Side-chain replacements in a minibinder against a putative phosphoglycerate mutase

The target is a putative phosphoglycerate mutase from Bacillales.

Target sequence: MYLIRHGETEWNQIRRIQGHSDIALNELGVRQAEQVADRLRGEKIHAFYSSDLSRARDTAAKIAGNFQSSVSTRTTLRERCYGEWEGLTYEEIRERFENQDEASCGIETFEDMQRRAVAAMTEIAGSHPGEAIVVVSHGGLINSFLHYVTVGEQGTGITRIDNTGITIFRYVDRRWELLSVNDTDHLKA

Starting binder sequence: MRVSRFLLGNERLIRRYLRLFERLKEAAENREALEAMVRELGYDDMMDLWLQVRDVYKALYATGRLDRREFERRMREGYAVFDRYFAVFRELSQ

A model of the two together, with the target as the first chain:
């Protein structure tokens, strides 16, 4: 499984929380999607998945287009829901919600996001035994899955996941194995 | 012995967030170290870090493991440290 973070958006650039908000790829994000698509052109890939958010779906579509394939979407591959924080910068959150609990803001817990990530990845990989697949998702969700697979040695709060960075997993005998993390070779100038 | 990956992972996550926050507090004393952390970790992960640290402190306060004075001190320290992190992040993004 090739697990890929979507290309850059304007809200990545201006540092606004995206979560479940549907923000399109910016110009650099489209280029990044083309670069990762070219990187994977020589691979034997059988299926393509993404979240239903356009930044992830459009990144996946660039990749799948080189294989003349379509993208299957899953709402369970969405980024963490940030509720009332969505669209805000750190400074705006700090001023407006300094002492509010995350639950009162409608923010998805880490545990709930991680559980849906593991369930989605396992269902998808289980449908493709012995086959290479592409899944395009979001930084927080990818890191929560990476945290699960490595039992906290990698992932959330530790591991950098860049836009279009490639993280590779193997799913064999109902076990996950990490093969590589955040490969961005296709982005070199 | 079969330990749930969800349970073991979550305990390790909390410990790693607290250790990462300690690293950040030390780095906040040295601009060069803080810049290195900004380049390493970026923006999105640090928003999640502060969210988790806040929740840990609130849980400790709610269960009586921190008194009000200690809780407020830790919350102020966190905001000061993250204010510096994101200020450096903005400067380096230009």
């Amino acid at each position: 499984m090739y697990l890929i973070r979507h290309g850059e958006t304007e809200w990545n650039q201006i540092r606004r929380i995206q979560g479940h908000s549907d923000i399109a790829l910016n110009e650099l994000g489209v280029r990044q999607a083309e670069q990762v698509a070219d990187r994977l052109r020589g691979e034997k890939i059988h299926a393509f998945y993404s979240s239903d958010l356009s930044r992830a779906r459009d990144t996946a579509a660039k990749i799948a287009g080189n294989f003349q394939s379509s993208v299957s979407t899953r709402t369970t591959l969405r980024e963490r829901c940030y509720g009332e924080w969505e669209g805000l910068t750190y400074e705006e959150i700090r001023e407006r919600f300094e002492n509010q609990d995350e639950a009162s803001c409608g923010i998805e817990t880490f545990e709930d996001m991680q559980r849906r990530a593991v369930a989605a990845m396992t269902e998808i990989a289980g449908s493709h035994p012995g086959e290479a697949i592409v899944v395009v998702s979001h930084g927080g969700l990818i890191n929560s899955f990476l945290h699960y697979v490595t039992v906290g040695e990698q992932g959330t709060g530790i591991t950098r996941i860049d836009n279009t960075g490639i993280t590779i997993f193997r799913y064999v005998d109902r076990r996950w194995e990490l093969l590589s993390v955040n490969d961005t070779d296709h982005l070199k100038a | 012995m079969r330990v749930s990956r969800f349970l073991l992972g979550n305990e390790r996550l909390i410990r790693r967030y607290l250790r990462l926050f300690e690293r950040l507090k030390e780095a906040a004393e040295n601009r060069e170290a803080l810049e290195a952390m900004v380049r390493e970790l970026g923006y999105d992960d640090m928003m999640d870090l502060w969210l988790q640290v806040r929740d840990v402190y609130k849980a400790l306060y709610a269960t009586g493991r921190l008194d009000r004075r200690e809780f407020e001190r830790r919350m102020r320290e966190g905001y000061a440290v993250f204010d510096r992190y994101f200020a450096v992040f903005r400067e380096l993004s230009q």

All structures and outcomes here are computed predictions, not measurements, and real binding may differ.

The first variant makes two replacements, D44A and K58M, in the starting binder, our initial parent sequence. In silico, they should sharply lower affinity. In helix 3, Asp44 forms a salt bridge with target Arg5, while Lys58 pairs with target Asp101 and hydrogen-bonds to the Gln100 backbone. With both charges gone, no reliable complex is predicted, though neither replacement can be blamed alone.

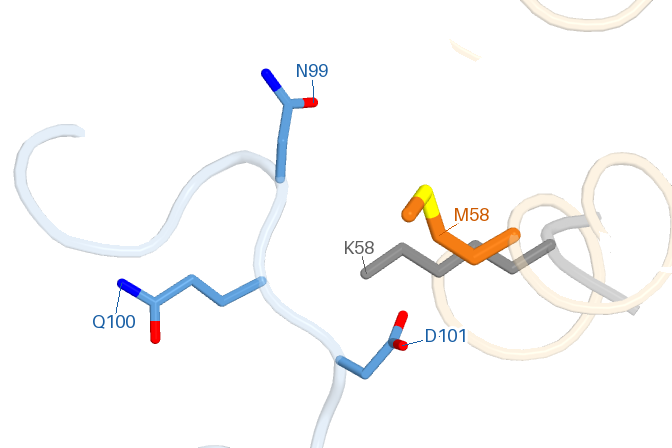
K58M beside target Asn99, Gln100 and Asp101, with the old side chain gray, the new one orange and target residues blue. Each close-up shows one of several predicted models, with close polar atoms joined by dashes; some don't hold up in repeat predictions, and the text doesn't count them.

For the R54Q variant, we'd expect weaker binding than the parent sequence's. Arg54, in helix 3, rests against target Trp85 and hydrogen-bonds to the Gln100 backbone. The shorter, neutral glutamine may be unable to do both, although its placement is uncertain.

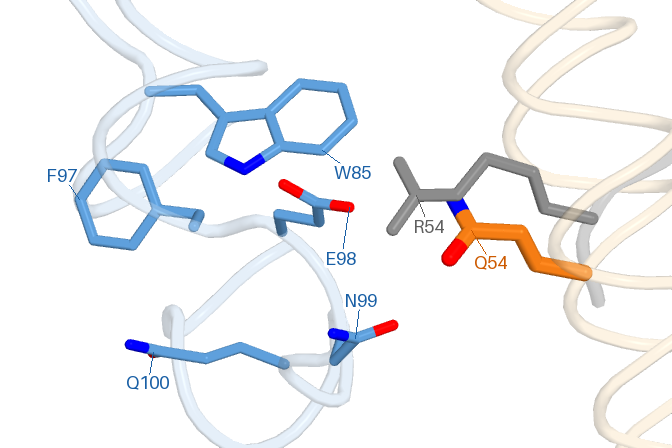
R54Q near target Trp85, Phe97 and Gln100.

D44T is predicted to leave binding essentially unchanged. Threonine gives up the salt bridge to target Arg5 and only grazes target Tyr82, while binder Phe6 trades several contacts for one with target Glu111. The bridge therefore seems dispensable, but the replacement is not kept.

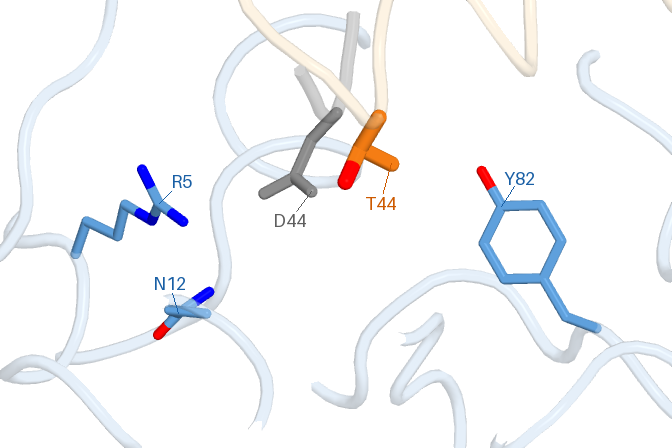
D44T with target Arg5, Asn12 and Tyr82.

Here K58R with F86N keeps computed binding steady. Arg58 pairs with target Glu102 instead of Asp101, and Asn86 in helix 4 lies against target Tyr90 as phenylalanine does. The binder shifts on the target, but similar contacts may explain the even result. The parent sequence stays.

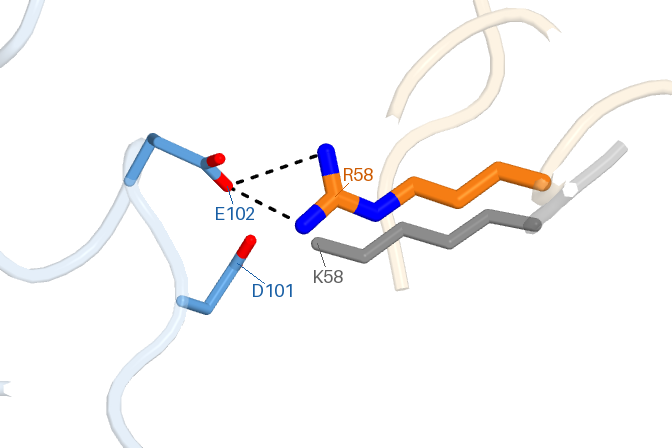
K58R beside target Asp101 and Glu102.

Next under evaluation is D44K, which is predicted to give a looser binder than the parent sequence. No dependable bound arrangement emerges. Lysine puts a positive charge where aspartate pairs with target Arg5, so repulsion could explain why it fares worse than neutral threonine.

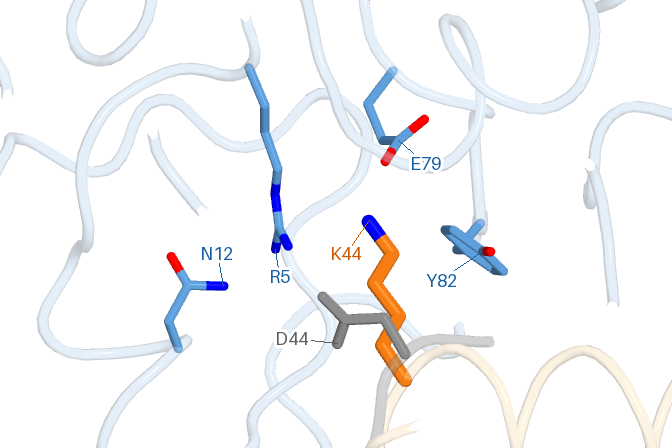
D44K among target Arg5, Asn12, Glu79 and Tyr82.

In silico, L13V with L51V should lower affinity. Leu13 in helix 1 touches target Phe110, His147 and Thr156, and Leu51 in helix 3 meets target Trp85 and Glu102. Valine is still hydrophobic but may be too short at either site or both. The variant cannot be placed reliably.

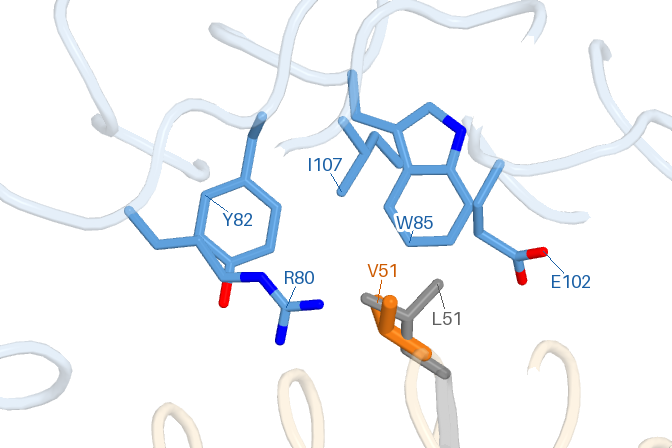
L51V near target Tyr82, Trp85 and Glu102.

For the variant with F6M and Y79E, we'd expect weaker binding than the parent sequence's. Phe6, in the binder's opening loop, contacts target Gln114, Arg115, Val118 and Tyr148. Tyr79, in helix 4, lies against target Arg94 and Glu98 and hydrogen-bonds to the latter's backbone. The new contacts are uncertain, but a glutamate near Glu98 could be repelled.

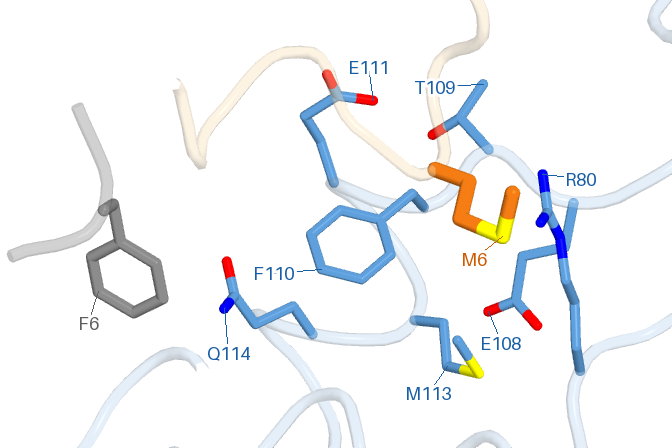
F6M near target Phe110, Glu111 and Gln114.

F6M with Y79N is predicted to strengthen binding, and this variant becomes the parent sequence. Met6 finds no lasting partner, Asn79 keeps contact with target Arg94 but not Glu98, and binder Trp50 now reaches Arg94. Only position 79 differs from the previous variant, so asparagine suits it better than glutamate, perhaps because it is uncharged. Whether methionine itself helps is unresolved.

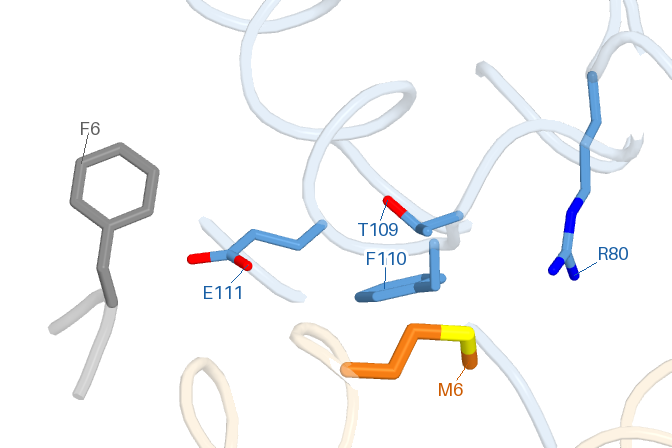
F6M with target Arg80, Thr109, Phe110 and Glu111.

Here M47A greatly lowers modelled binding. In the new parent sequence, Met47 of helix 3 nestles against target Trp85 and Tyr90. Alanine's lone methyl group probably leaves this aromatic patch uncovered, and the complex is no longer well defined.

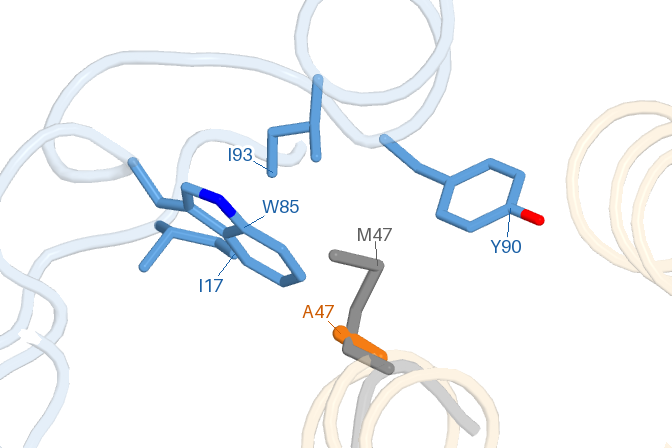
M47A among target Ile17, Trp85, Tyr90 and Ile93.

The next variant combines L13E and W50R, and is expected to bind far more loosely than the parent sequence. Leu13 contacts target Phe110, His147 and Thr156, while Trp50 in helix 3 covers target Trp85, Tyr90, Ile93 and Arg94. Burying a charge at either site is likely to be costly, but the two effects cannot be separated and no trustworthy structure results.

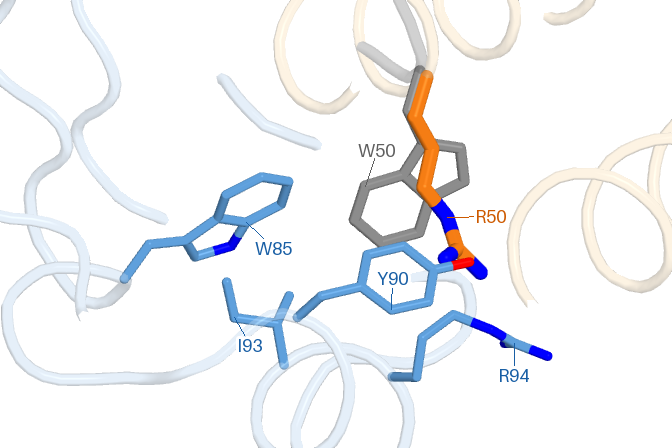
W50R with target Trp85, Tyr90, Ile93 and Arg94.

In silico, F86N alone should not appreciably alter affinity. Asn86 retains the contact with target Tyr90 and adds a hydrogen bond to target Glu91, while binder Met46 also comes to touch Tyr90. These gains may offset the missing ring. The parent sequence keeps Phe86.

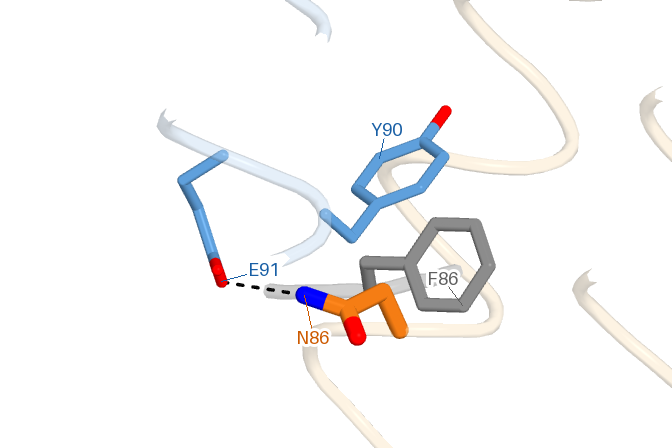
F86N beside target Tyr90 and Glu91.

For the R12L variant, we'd expect much weaker binding than the parent sequence's. From helix 1, Arg12 touches Val151 in a target loop, hydrogen-bonds to its backbone and forms a salt bridge with nearby Glu153. Leucine can make neither polar interaction, which may be why the binder finds no convincing position.

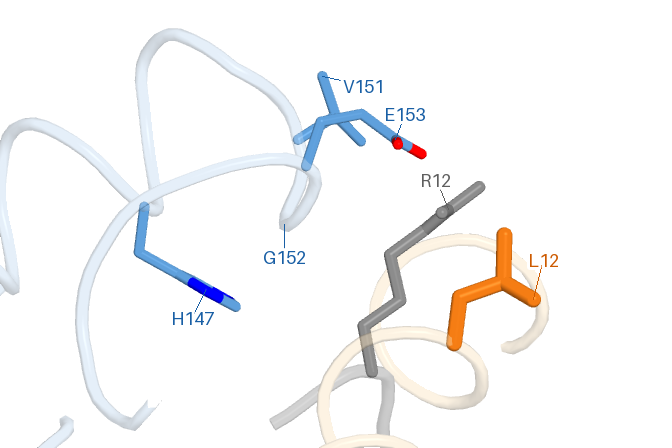
R12L near target His147, Val151, Gly152 and Glu153.

F86W is predicted to weaken binding. Tryptophan still meets target Tyr90, but binder Tyr43 loses its hydrogen bond to that residue's backbone. Since the smaller asparagine is tolerated, the extra bulk may be disturbing neighbouring contacts.

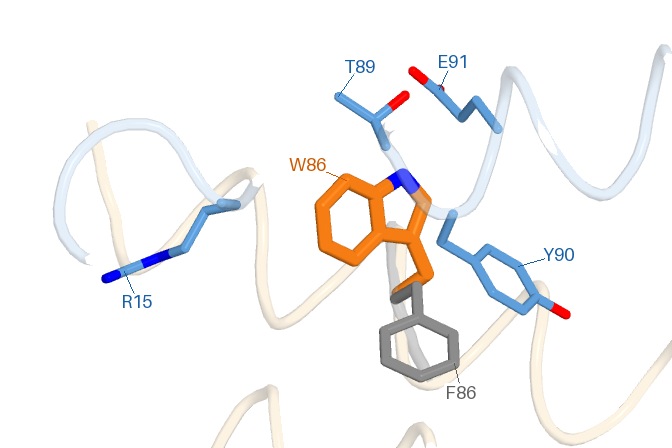
F86W with target Arg15, Thr89, Tyr90 and Glu91.

Here M6W greatly raises predicted binding, and it joins the parent sequence. Where methionine has no stable contact, tryptophan lies against target Phe110, Glu111 and His147, and its backbone hydrogen-bonds to Glu111. The broad ring plausibly anchors the binder's loop. Binder Tyr17 also gains a hydrogen bond to target His147, although binder Leu13 loses touch with target Phe110 and Thr156.

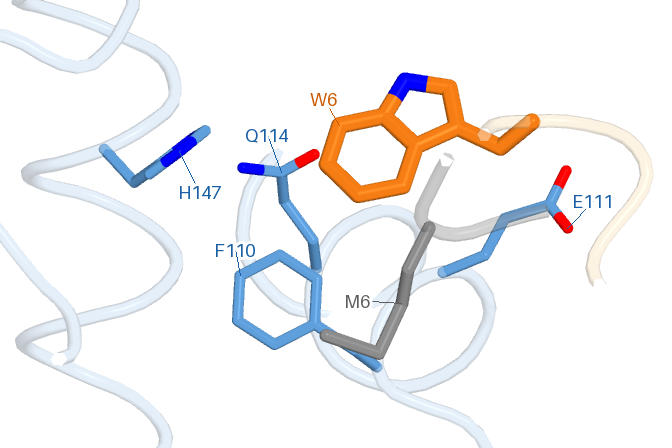
M6W among target Phe110, Glu111, Gln114 and His147.

M47F is evaluated next, and the result is a tighter predicted binder than the parent sequence. Phenylalanine keeps methionine's contacts with target Ile17, Trp85 and Tyr90 and extends to Tyr82 and Ile93. Together with the alanine result, this suggests that the hydrophobic patch rewards fuller coverage. Phe47 is carried forward.

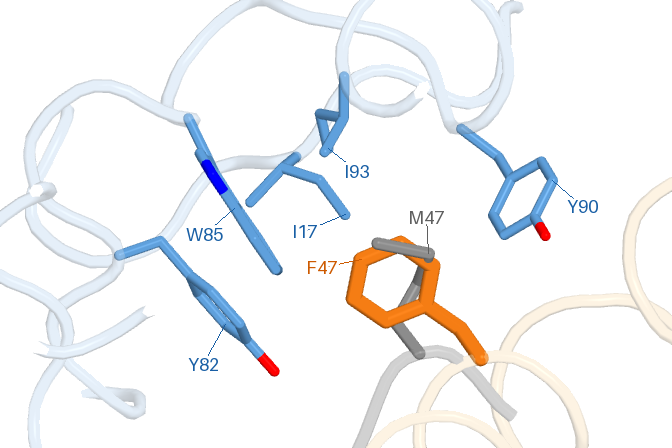
M47F with target Ile17, Tyr82, Trp85, Tyr90 and Ile93.

In silico, D48G should lower affinity. Asp48 now rests on target Thr156, which glycine scarcely reaches, and glycine may also make helix 3 less stable. Other contacts rearrange, including loss of the salt bridge between binder Arg12 and target Glu153.

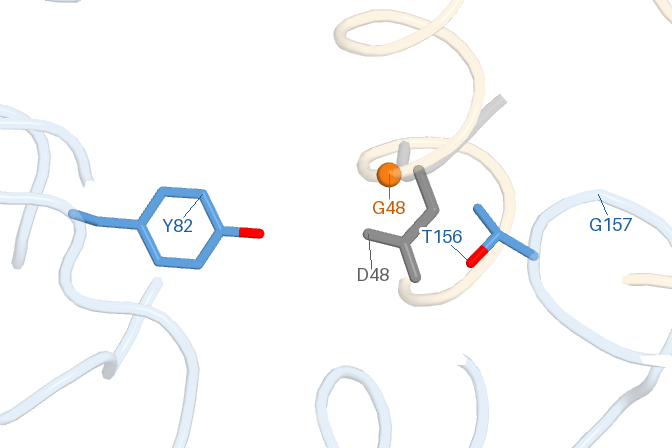
D48G near target Tyr82, Thr156 and Gly157.

For the variant with N79Y and F89D, we'd expect far weaker binding than the parent sequence's. In helix 4, Tyr79 regains contact with target Glu98, and Asp89 swaps phenylalanine's packing against target Arg15 for a salt bridge. These local contacts do not readily explain the drop. Farther off, binder Arg12 loses its hydrogen bond to target Val151, but which replacement is responsible is unknown.

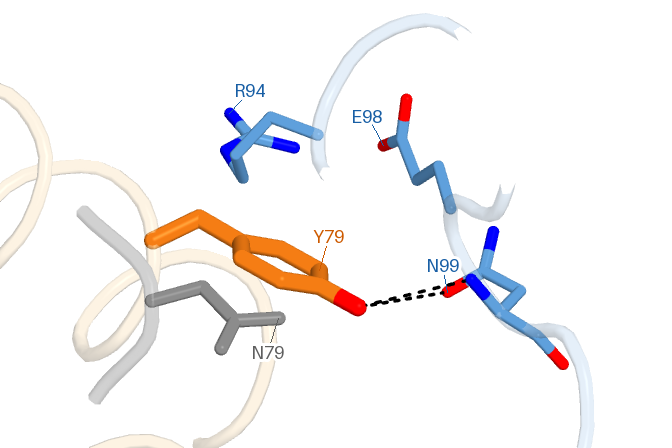
N79Y beside target Arg94, Glu98 and Asn99.

The best design overall carries F6W, M47F and Y79N relative to the start. It is predicted to bind far more strongly, with a confidently modelled interface.

Final binder sequence: MRVSRWLLGNERLIRRYLRLFERLKEAAENREALEAMVRELGYDDMFDLWLQVRDVYKALYATGRLDRREFERRMREGNAVFDRYFAVFRELSQ

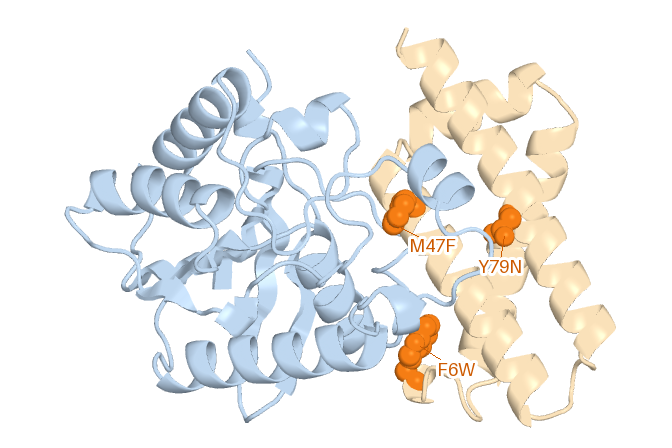
The final complex, with the target pale blue, the binder pale orange and the side chains from F6W, M47F and Y79N as orange spheres.

Against this target, the predictions favor large aromatic side chains at two binder positions: tryptophan at 6, against target Phe110, Glu111 and His147, and phenylalanine at 47, on the patch around target Trp85 and Tyr90. They also favor arginine at 12, for target Val151 and Glu153, and at 54, which ends up paired with target Glu102. Asparagine is preferred to glutamate at 79, beside target Arg94. Binder Leu13, Trp50, Leu51, Lys58 and Phe89 all contact the target and seem worth keeping, though each is tested only alongside another replacement.

The predictions tolerate threonine at 44 and asparagine at 86. They argue against shrinking 47 to alanine, removing the charge at 12 or 54, placing lysine at 44 opposite target Arg5, putting glycine at 48, or enlarging 86 to tryptophan.